How does a small helical protein grip a surface where greasy and charged groups lie side by side? This site, on a DUF2442 domain-containing protein from cf. Phormidesmis sp. LEGE 11477, mixes strands and loops bearing aromatic rings, carboxylates and arginines. Covering a ring can pay, while covering a charge without a partner has a cost.

The target: MAVYEDDRLAVSAHYLASSRELELTLDDGSRHLIPVDRLEMVESIADAYVLIAKPTDGQLSDVKVWGGGTAVYWEPIEQVFRVNELIAGVYGRPAWMESVSISV

The starting 76-residue minibinder: NNEEEEEVFTEEDFERFIEFLKENGLFGKLKELLKDDKNMEKLFEFIREAMKIAGFPPSLLPFMFLFIKKKIKKLQ

Folding the sequences together gives this model.
Amino acid sequence: MAVYEDDRLAVSAHYLASSRELELTLDDGSRHLIPVDRLEMVESIADAYVLIAKPTDGQLSDVKVWGGGTAVYWEPIEQVFRVNELIAGVYGRPAWMESVSISV
Amino acid sequence: NNEEEEEVFTEEDFERFIEFLKENGLFGKLKELLKDDKNMEKLFEFIREAMKIAGFPPSLLPFMFLFIKKKIKKLQ
């Protein structure tokens, strides 16, 4: 199987409702907390991407590891994110990242 | 002002990927995986591996996955 050079592999993914964070544990034992409200969650409508409504804790609790550890998926909201981007703090497209990083 | 593009998945990217699948005899597998919602993780893996071979940036994977799910139902 061909693997992208930088793929990090999650062995588990859990949603922490108290902080609205995704907890990723990688195969090297490292632990990462990802603020889910900063993720660009979109749906495809008429060949454009439109932000979905803010997900509920119930929707976010159903997160699964996909791709042998390369991604996570929320089935109720049909959202997928690559572990490499999440670990790097990349939560969406550049325009989105500009909008959520204003609080420096 | 286009140094780091928005990584926006375009219809041209979709069309190029579909052509790649057809040229390599993989389009039938894509359609087979789309028949059953239980195959969604396998579909994601299939798209991921095919995109790697076709040379698409990995950052386009979530957008390709979403677009294929919406678009391919109309192609069957």
């Amino acid at each position: 199987m061909a693997v992208y050079e930088d793929d990090r592999l999650a062995v588990s993914a859990h949603y922490l409702a108290s902080s609205r964070e995704l907890e990723l544990t990688l195969d090297d034992g490292s632990r990462h907390l990802i603020p889910v409200d900063r993720l660009e969650m979109v749906e495809s409508i008429a060949d454009a991407y439109v932000l979905i409504a803010k997900p509920t804790d119930g929707q976010l609790s159903d997160v699964k590891v996909w791709g042998g550890g390369t991604a996570v998926y929320w089935e109720p909201i049909e959202q997928v994110f690559r572990v490499n981007e999440l670990i790097a703090g990349v939560y969406g497209r550049p325009a989105w990242m500009e909008s959520v990083s204003i609080s420096v | 002002n286009n140094e780091e593009e928005e990584e926006v998945f375009t219809e041209e990217d979709f069309e190029r990927f579909i052509e790649f699948l057809k040229e390599n005899g993989l389009f039938g597998k894509l359609k087979e995986l789309l028949k059953d919602d239980k195959n969604m993780e396998k579909l994601f893996e299939f798209i991921r591996e095919a995109m790697k071979i076709a040379g698409f940036p990995p950052s386009l994977l979530p957008f390709m996955f979403l677009f294929i799910k919406k678009k391919i139902k109309k192609l069957q």

Every structure here, and every gain, loss or tie, is a computational estimate rather than a measurement. Each variant alters the running best and is compared with it, and its changes are carried forward only if it takes over.

## Variant 1: E6N

Is E6N likely to hurt the interaction?

Result: No, the predicted interaction stays about the same, and the running best stands. The binder's loop residue E6 only grazes target P94, and asparagine finds no steady partner. Binder F63 and K71 gain contacts with target E40 and D47, without a net benefit.

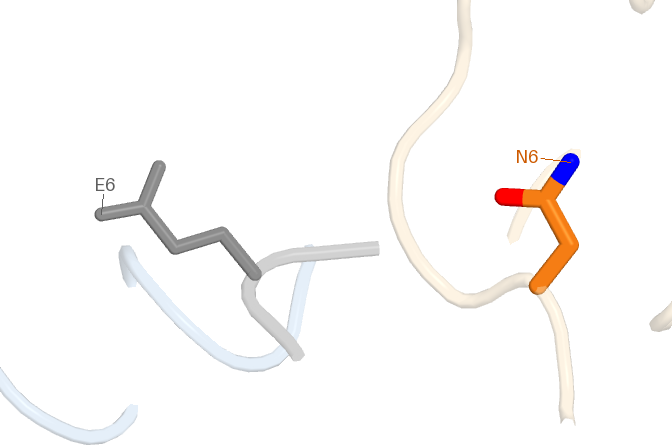
E6N, with the old binder laid onto the new pose, the old side chain gray and the new orange; target residues, blue in close-ups, are too distant to draw. Dashes in these pictures mark polar contacts in a single prediction; only those that persist from model to model count as bonds in the text.

## Variant 2: F44H/L61S

Could F44H/L61S give the binder a tighter hold?

Result: No, a looser hold is predicted. Binder F44, in helix 3, rests against target W66, A71 and V80, while binder L61, in helix 4, lies against target R82. The variant has no reliable pose. Both replacements are more polar and may weaken this packing, but we cannot apportion blame.

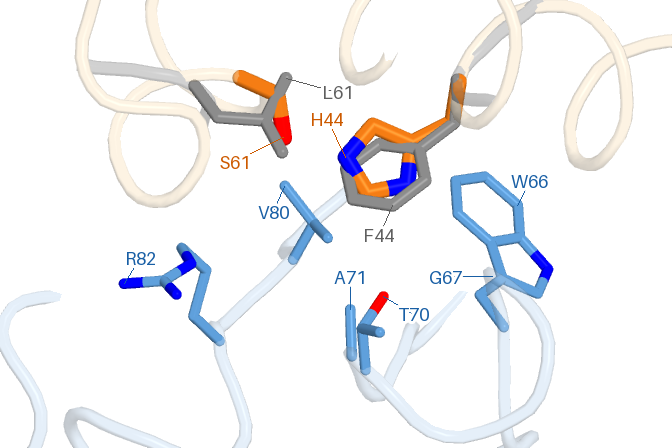
F44H/L61S laid onto the earlier pose, near target W66, A71, V80 and R82.

## Variant 3: F44R

Would F44R compromise the hold?

Result: Yes, severely, by prediction. Again the binder cannot be placed with confidence. Arginine brings a charge where phenylalanine covered target W66, A71 and V80, and this nonpolar patch probably offers little in return for stripping away its water.

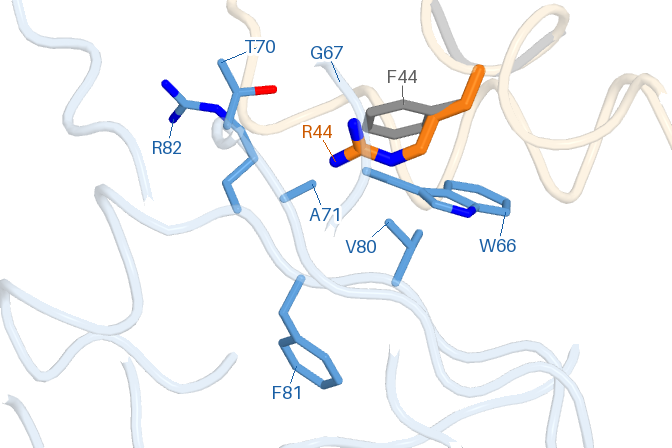
F44R laid onto the earlier pose, near target W66, A71 and V80.

## Variant 4: F44Y/P58A

Is F44Y/P58A bad news for binding?

Result: No, it is predicted to be very good news, and it becomes the running best. Binder Y44 keeps an aromatic ring on target W66, A71 and V80. Binder A58, in helix 4, meets target Y4 and R82 just as proline did. Elsewhere, binder P62 settles against target R82, and binder K71 forms a salt bridge with target D47. The fit may have adjusted subtly, but neither change can claim the credit alone.

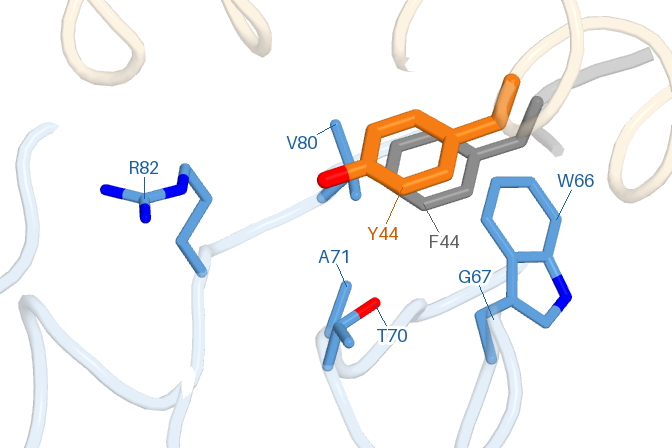
F44Y, with target W66, A71 and V80 among its neighbors.

## Variant 5: M40K

Briefly: M40K and binding?

Result: Predicted binding is greatly impaired. Binder M40, in helix 3, lies against target W66. Lysine keeps that contact, reaches target Y73 and forms a salt bridge with target E75. However, binder D37 now sits near that same negative charge, and binder F67 leaves target D47. The new bridge apparently cannot cover these costs.

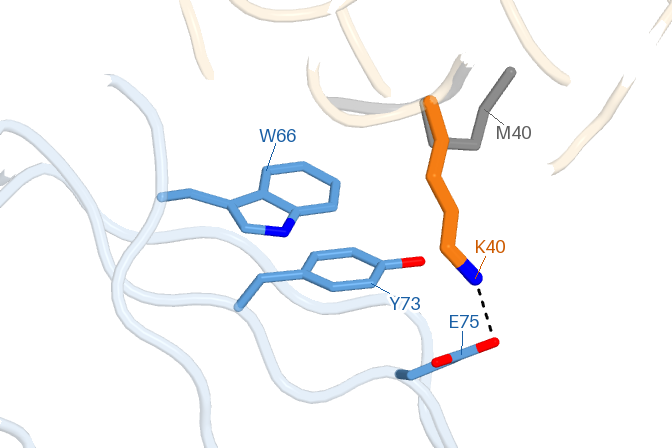
M40K beside target W66, Y73 and E75.

## Variant 6: V8L

Should we expect V8L to hurt the interaction?

Result: Yes, it likely hurts a great deal. The binder's loop residue V8 brushes target R93 and P94, and leucine brushes only R93. Binder R48 gains a backbone hydrogen bond with target Y4, while binder L61 loses target R82. These small shifts do not explain so large a drop.

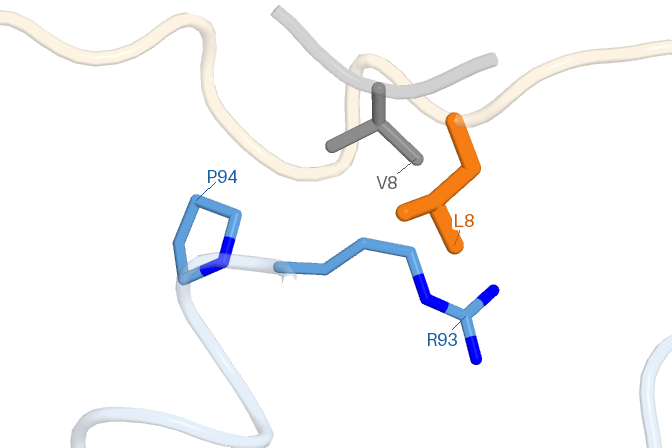
V8L near target R93 and P94.

## Variant 7: E11L

Could E11L tighten the hold?

Result: Yes, a tighter hold is predicted, and this is the new running best. Binder E11, in helix 1, puts a negative charge near target D47. Leucine makes no lasting target contact, so the benefit probably comes from removing repulsion.

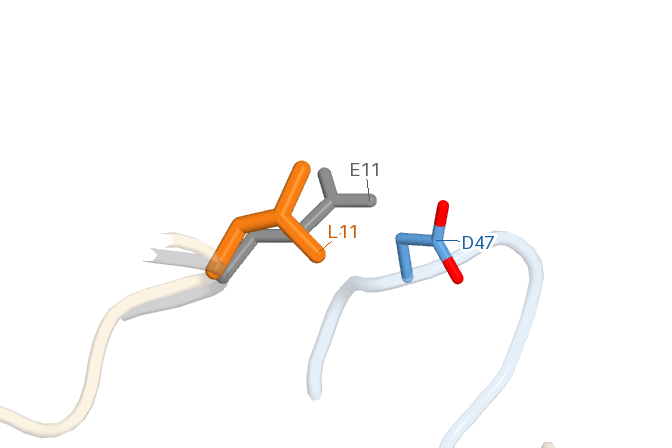
E11L near target D47.

## Variant 8: M64P/F65A

Would M64P/F65A weaken the binder's grip?

Result: Yes, the predicted grip is far weaker. In helix 4, binder M64 hardly reaches target Y49, but binder F65 covers target W66 and V80. No dependable pose emerges for the variant. Proline can disrupt a helix and alanine removes the ring, so either could be responsible.

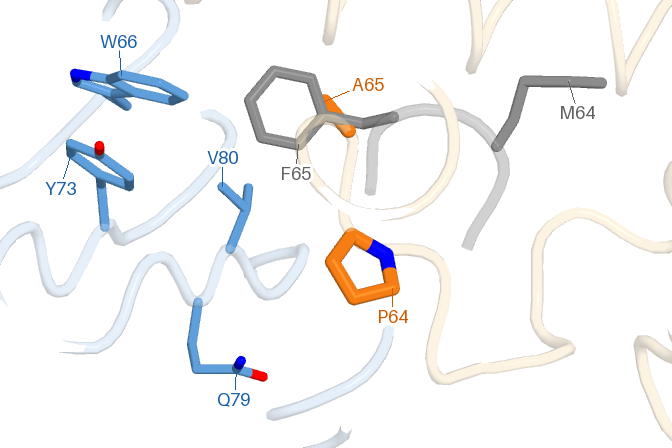
M64P/F65A near target W66, Y73, Q79 and V80.

## Variant 9: F9P

Does F9P spell bad news for binding?

Result: Yes, very bad news in the prediction. Proline touches target Y49, as the binder's loop residue F9 did, and binder V8 now leans on target R93. Yet binder F67 loses target Y49, and binder K70 loses its hydrogen bond to the backbone of target S44. A stiffer loop without the aromatic ring may support helix 4 less well.

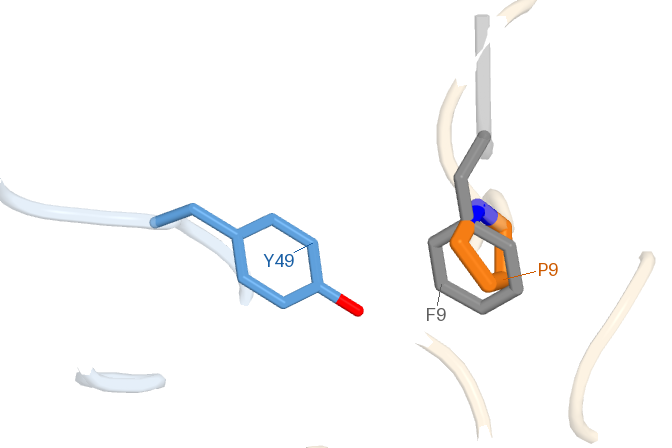
F9P beside target Y49.

## Variant 10: E6Q/F65L

In short: E6Q/F65L and binding?

Result: Modelled binding is impaired. Binder E6, which in the running best rests on target P94, becomes a glutamine with no steady contact. Binder L65 keeps target V80 but loses W66. Binder R48 picks up target T70, apparently too little to compensate, and either change could contribute to the decline.

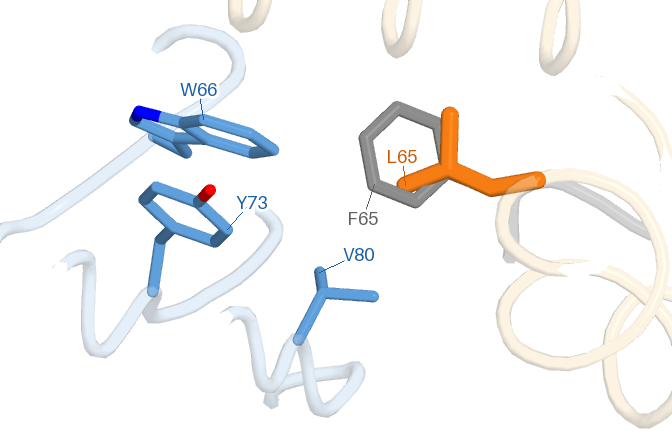
F65L near target W66, Y73 and V80.

## Variant 11: M64L

Is M64L likely to harm the interaction?

Result: Yes, harm is predicted. At binder position 64, both side chains only skim target Y49, yet the hydrogen bond from binder K70 to target S44 disappears. Branched leucine may seat helix 4 differently from flexible methionine.

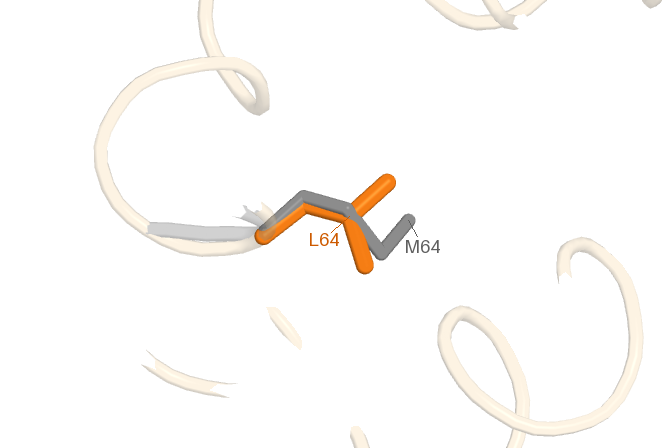
M64L, with no target residue close enough to draw.

## Variant 12: F63Y/K70I

Could F63Y/K70I strengthen the hold?

Result: No, the computed hold loosens. In helix 4, binder Y63 preserves phenylalanine's backbone hydrogen bond to target Y49 and its packing against Y49 and R93, and adds a hydrogen bond to target E40. Binder I70 still touches target S44, but its side chain cannot donate lysine's hydrogen bond. That loss may outweigh the gain, though the two changes are not separated.

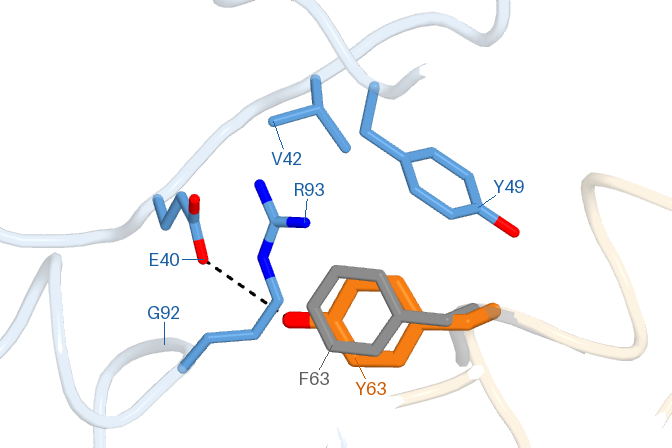
F63Y near target E40, Y49 and R93.

## Variant 13: L61V/M64I

Would L61V/M64I compromise the hold?

Result: Yes, the predicted hold suffers badly. Binder position 61 trades target R82 for target Y4, binder I64 remains marginal at target Y49, and binder K70 loses its bond to target S44. Both new side chains branch next to the backbone, which helices tend to disfavor, so either may disturb helix 4.

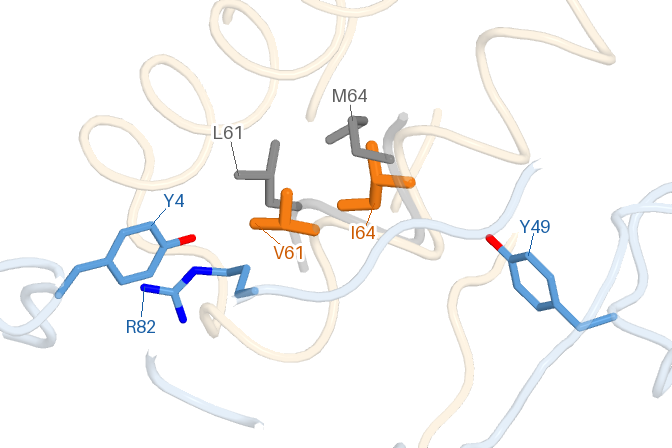
L61V/M64I near target Y4, Y49 and R82.

## Variant 14: A58F

Is A58F bad news for the binder's affinity?

Result: Yes, predicted affinity falls sharply. Phenylalanine meets target Y4 and R82, as alanine did, but two hydrogen bonds vanish: from the backbone of binder F56 to target Y4, and from binder K70 to target S44. The ring probably acts as a wedge where the smaller alanine and proline fit.

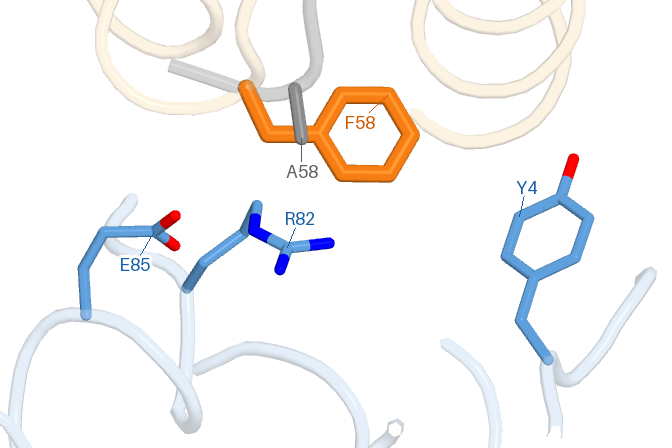
A58F near target Y4, R82 and E85.

## Variant 15: F65L

Briefly: F65L alone, and binding?

Result: Expected binding is greatly impaired. Binder L65 again keeps target V80 and gives up W66, and binder K70 loses its bond to target S44. Leucine is hydrophobic but seemingly lacks the ring's reach. The contacts leave unclear why the drop was milder alongside E6Q.

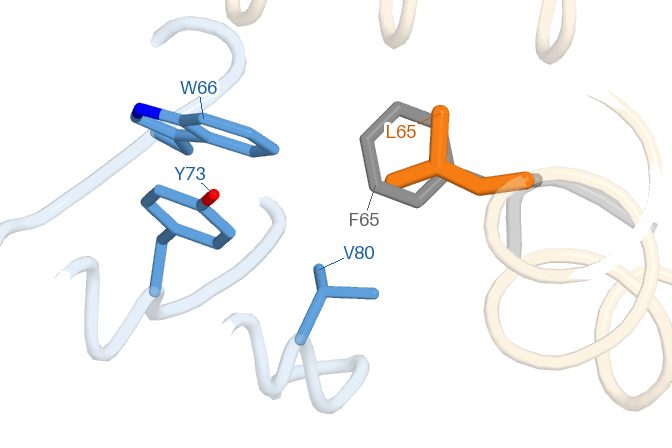
F65L near target W66, Y73 and V80.

## Variant 16: L66K

Might L66K hurt the interaction?

Result: No, it is predicted to help, and it becomes the running best. Binder L66, in helix 4, lies against target V42, E43 and Y49. Lysine instead runs along target Q79, hydrogen bonding to it and to the backbone of target V42. Binder F67 loses target Y49, but satisfying these polar groups appears to be worth more.

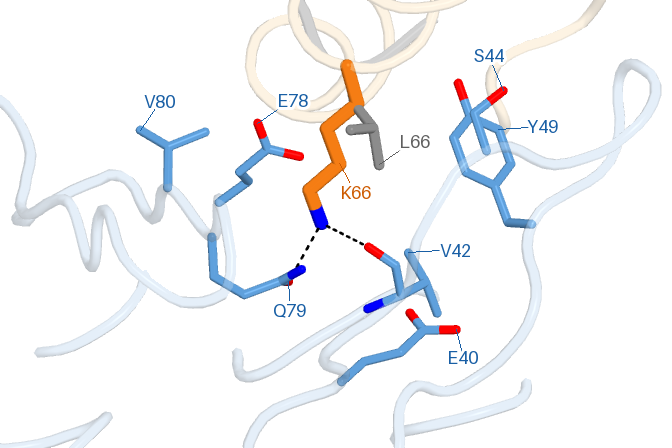
L66K among target residues including V42, Y49 and Q79.

## Variant 17: V8L/M40K

Could V8L/M40K give a firmer hold?

Result: No, a much looser one is predicted, as with each change separately. Binder L8 loses steady contact with the target, while binder K40 again touches target W66 and Y73 and pairs with E75. Binder R48 gains a salt bridge with target D7 and packs against T70, but gives up hydrogen bonds to target G67 and T70. Binder K52 also loses its bond to the backbone of target V3. The new charge pairs seem a poor exchange.

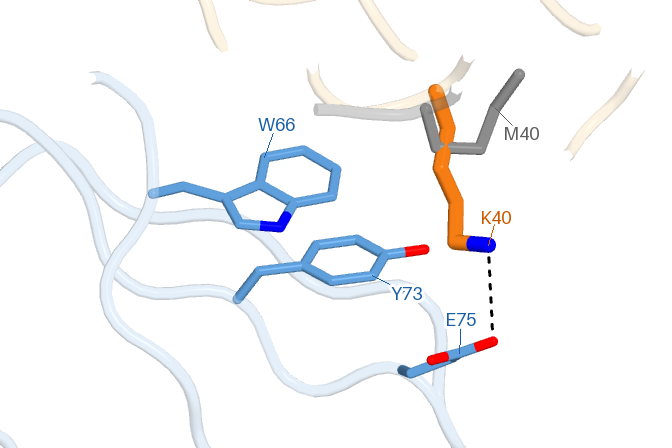
M40K beside target W66, Y73 and E75.

## What does this target want?

The overall best is variant 16, which carries E11L/F44Y/P58A/L66K and is predicted to bind far better than the start, with a confidently modelled interface.

Its sequence: NNEEEEEVFTLEDFERFIEFLKENGLFGKLKELLKDDKNMEKLYEFIREAMKIAGFPASLLPFMFKFIKKKIKKLQ

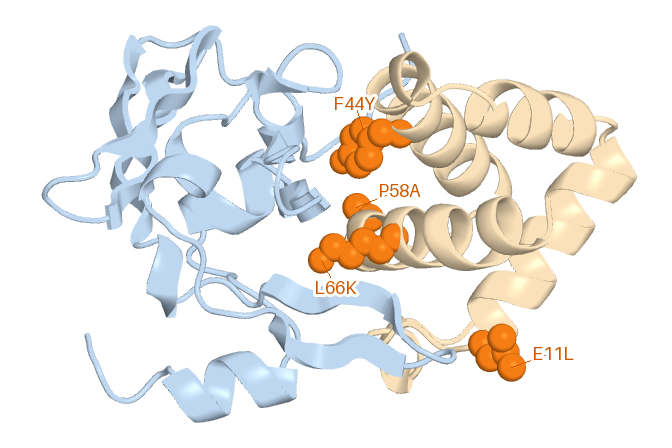
The final complex, with the target pale blue, the binder pale orange and side chains that differ from the start as orange spheres.

The predictions favor an aromatic center on binder helices 3 and 4: Y44 and F65 over target W66 and V80, with binder M40 alongside. A second aromatic pair, binder F9 and F63, meets target Y49. Binder position 58 is best kept small beside target Y4 and R82.

Around these, the favored design supplies polar partners. Binder R48 and K52 hydrogen bond to the target backbone at G67 and V3. Binder K66 engages target V42 and Q79, K69 pairs with target E78, K70 bonds to target S44, and K71 pairs with target D47. Near that aspartate, binder position 11 does better without a negative charge.

In the binder, the predictions argue against positive charge at 40 or 44, bulk at 58, proline at 9 and loss of the ring at 65. They also favor keeping V8 and M64, where even conservative replacements cost predicted affinity despite minimal contact with the target.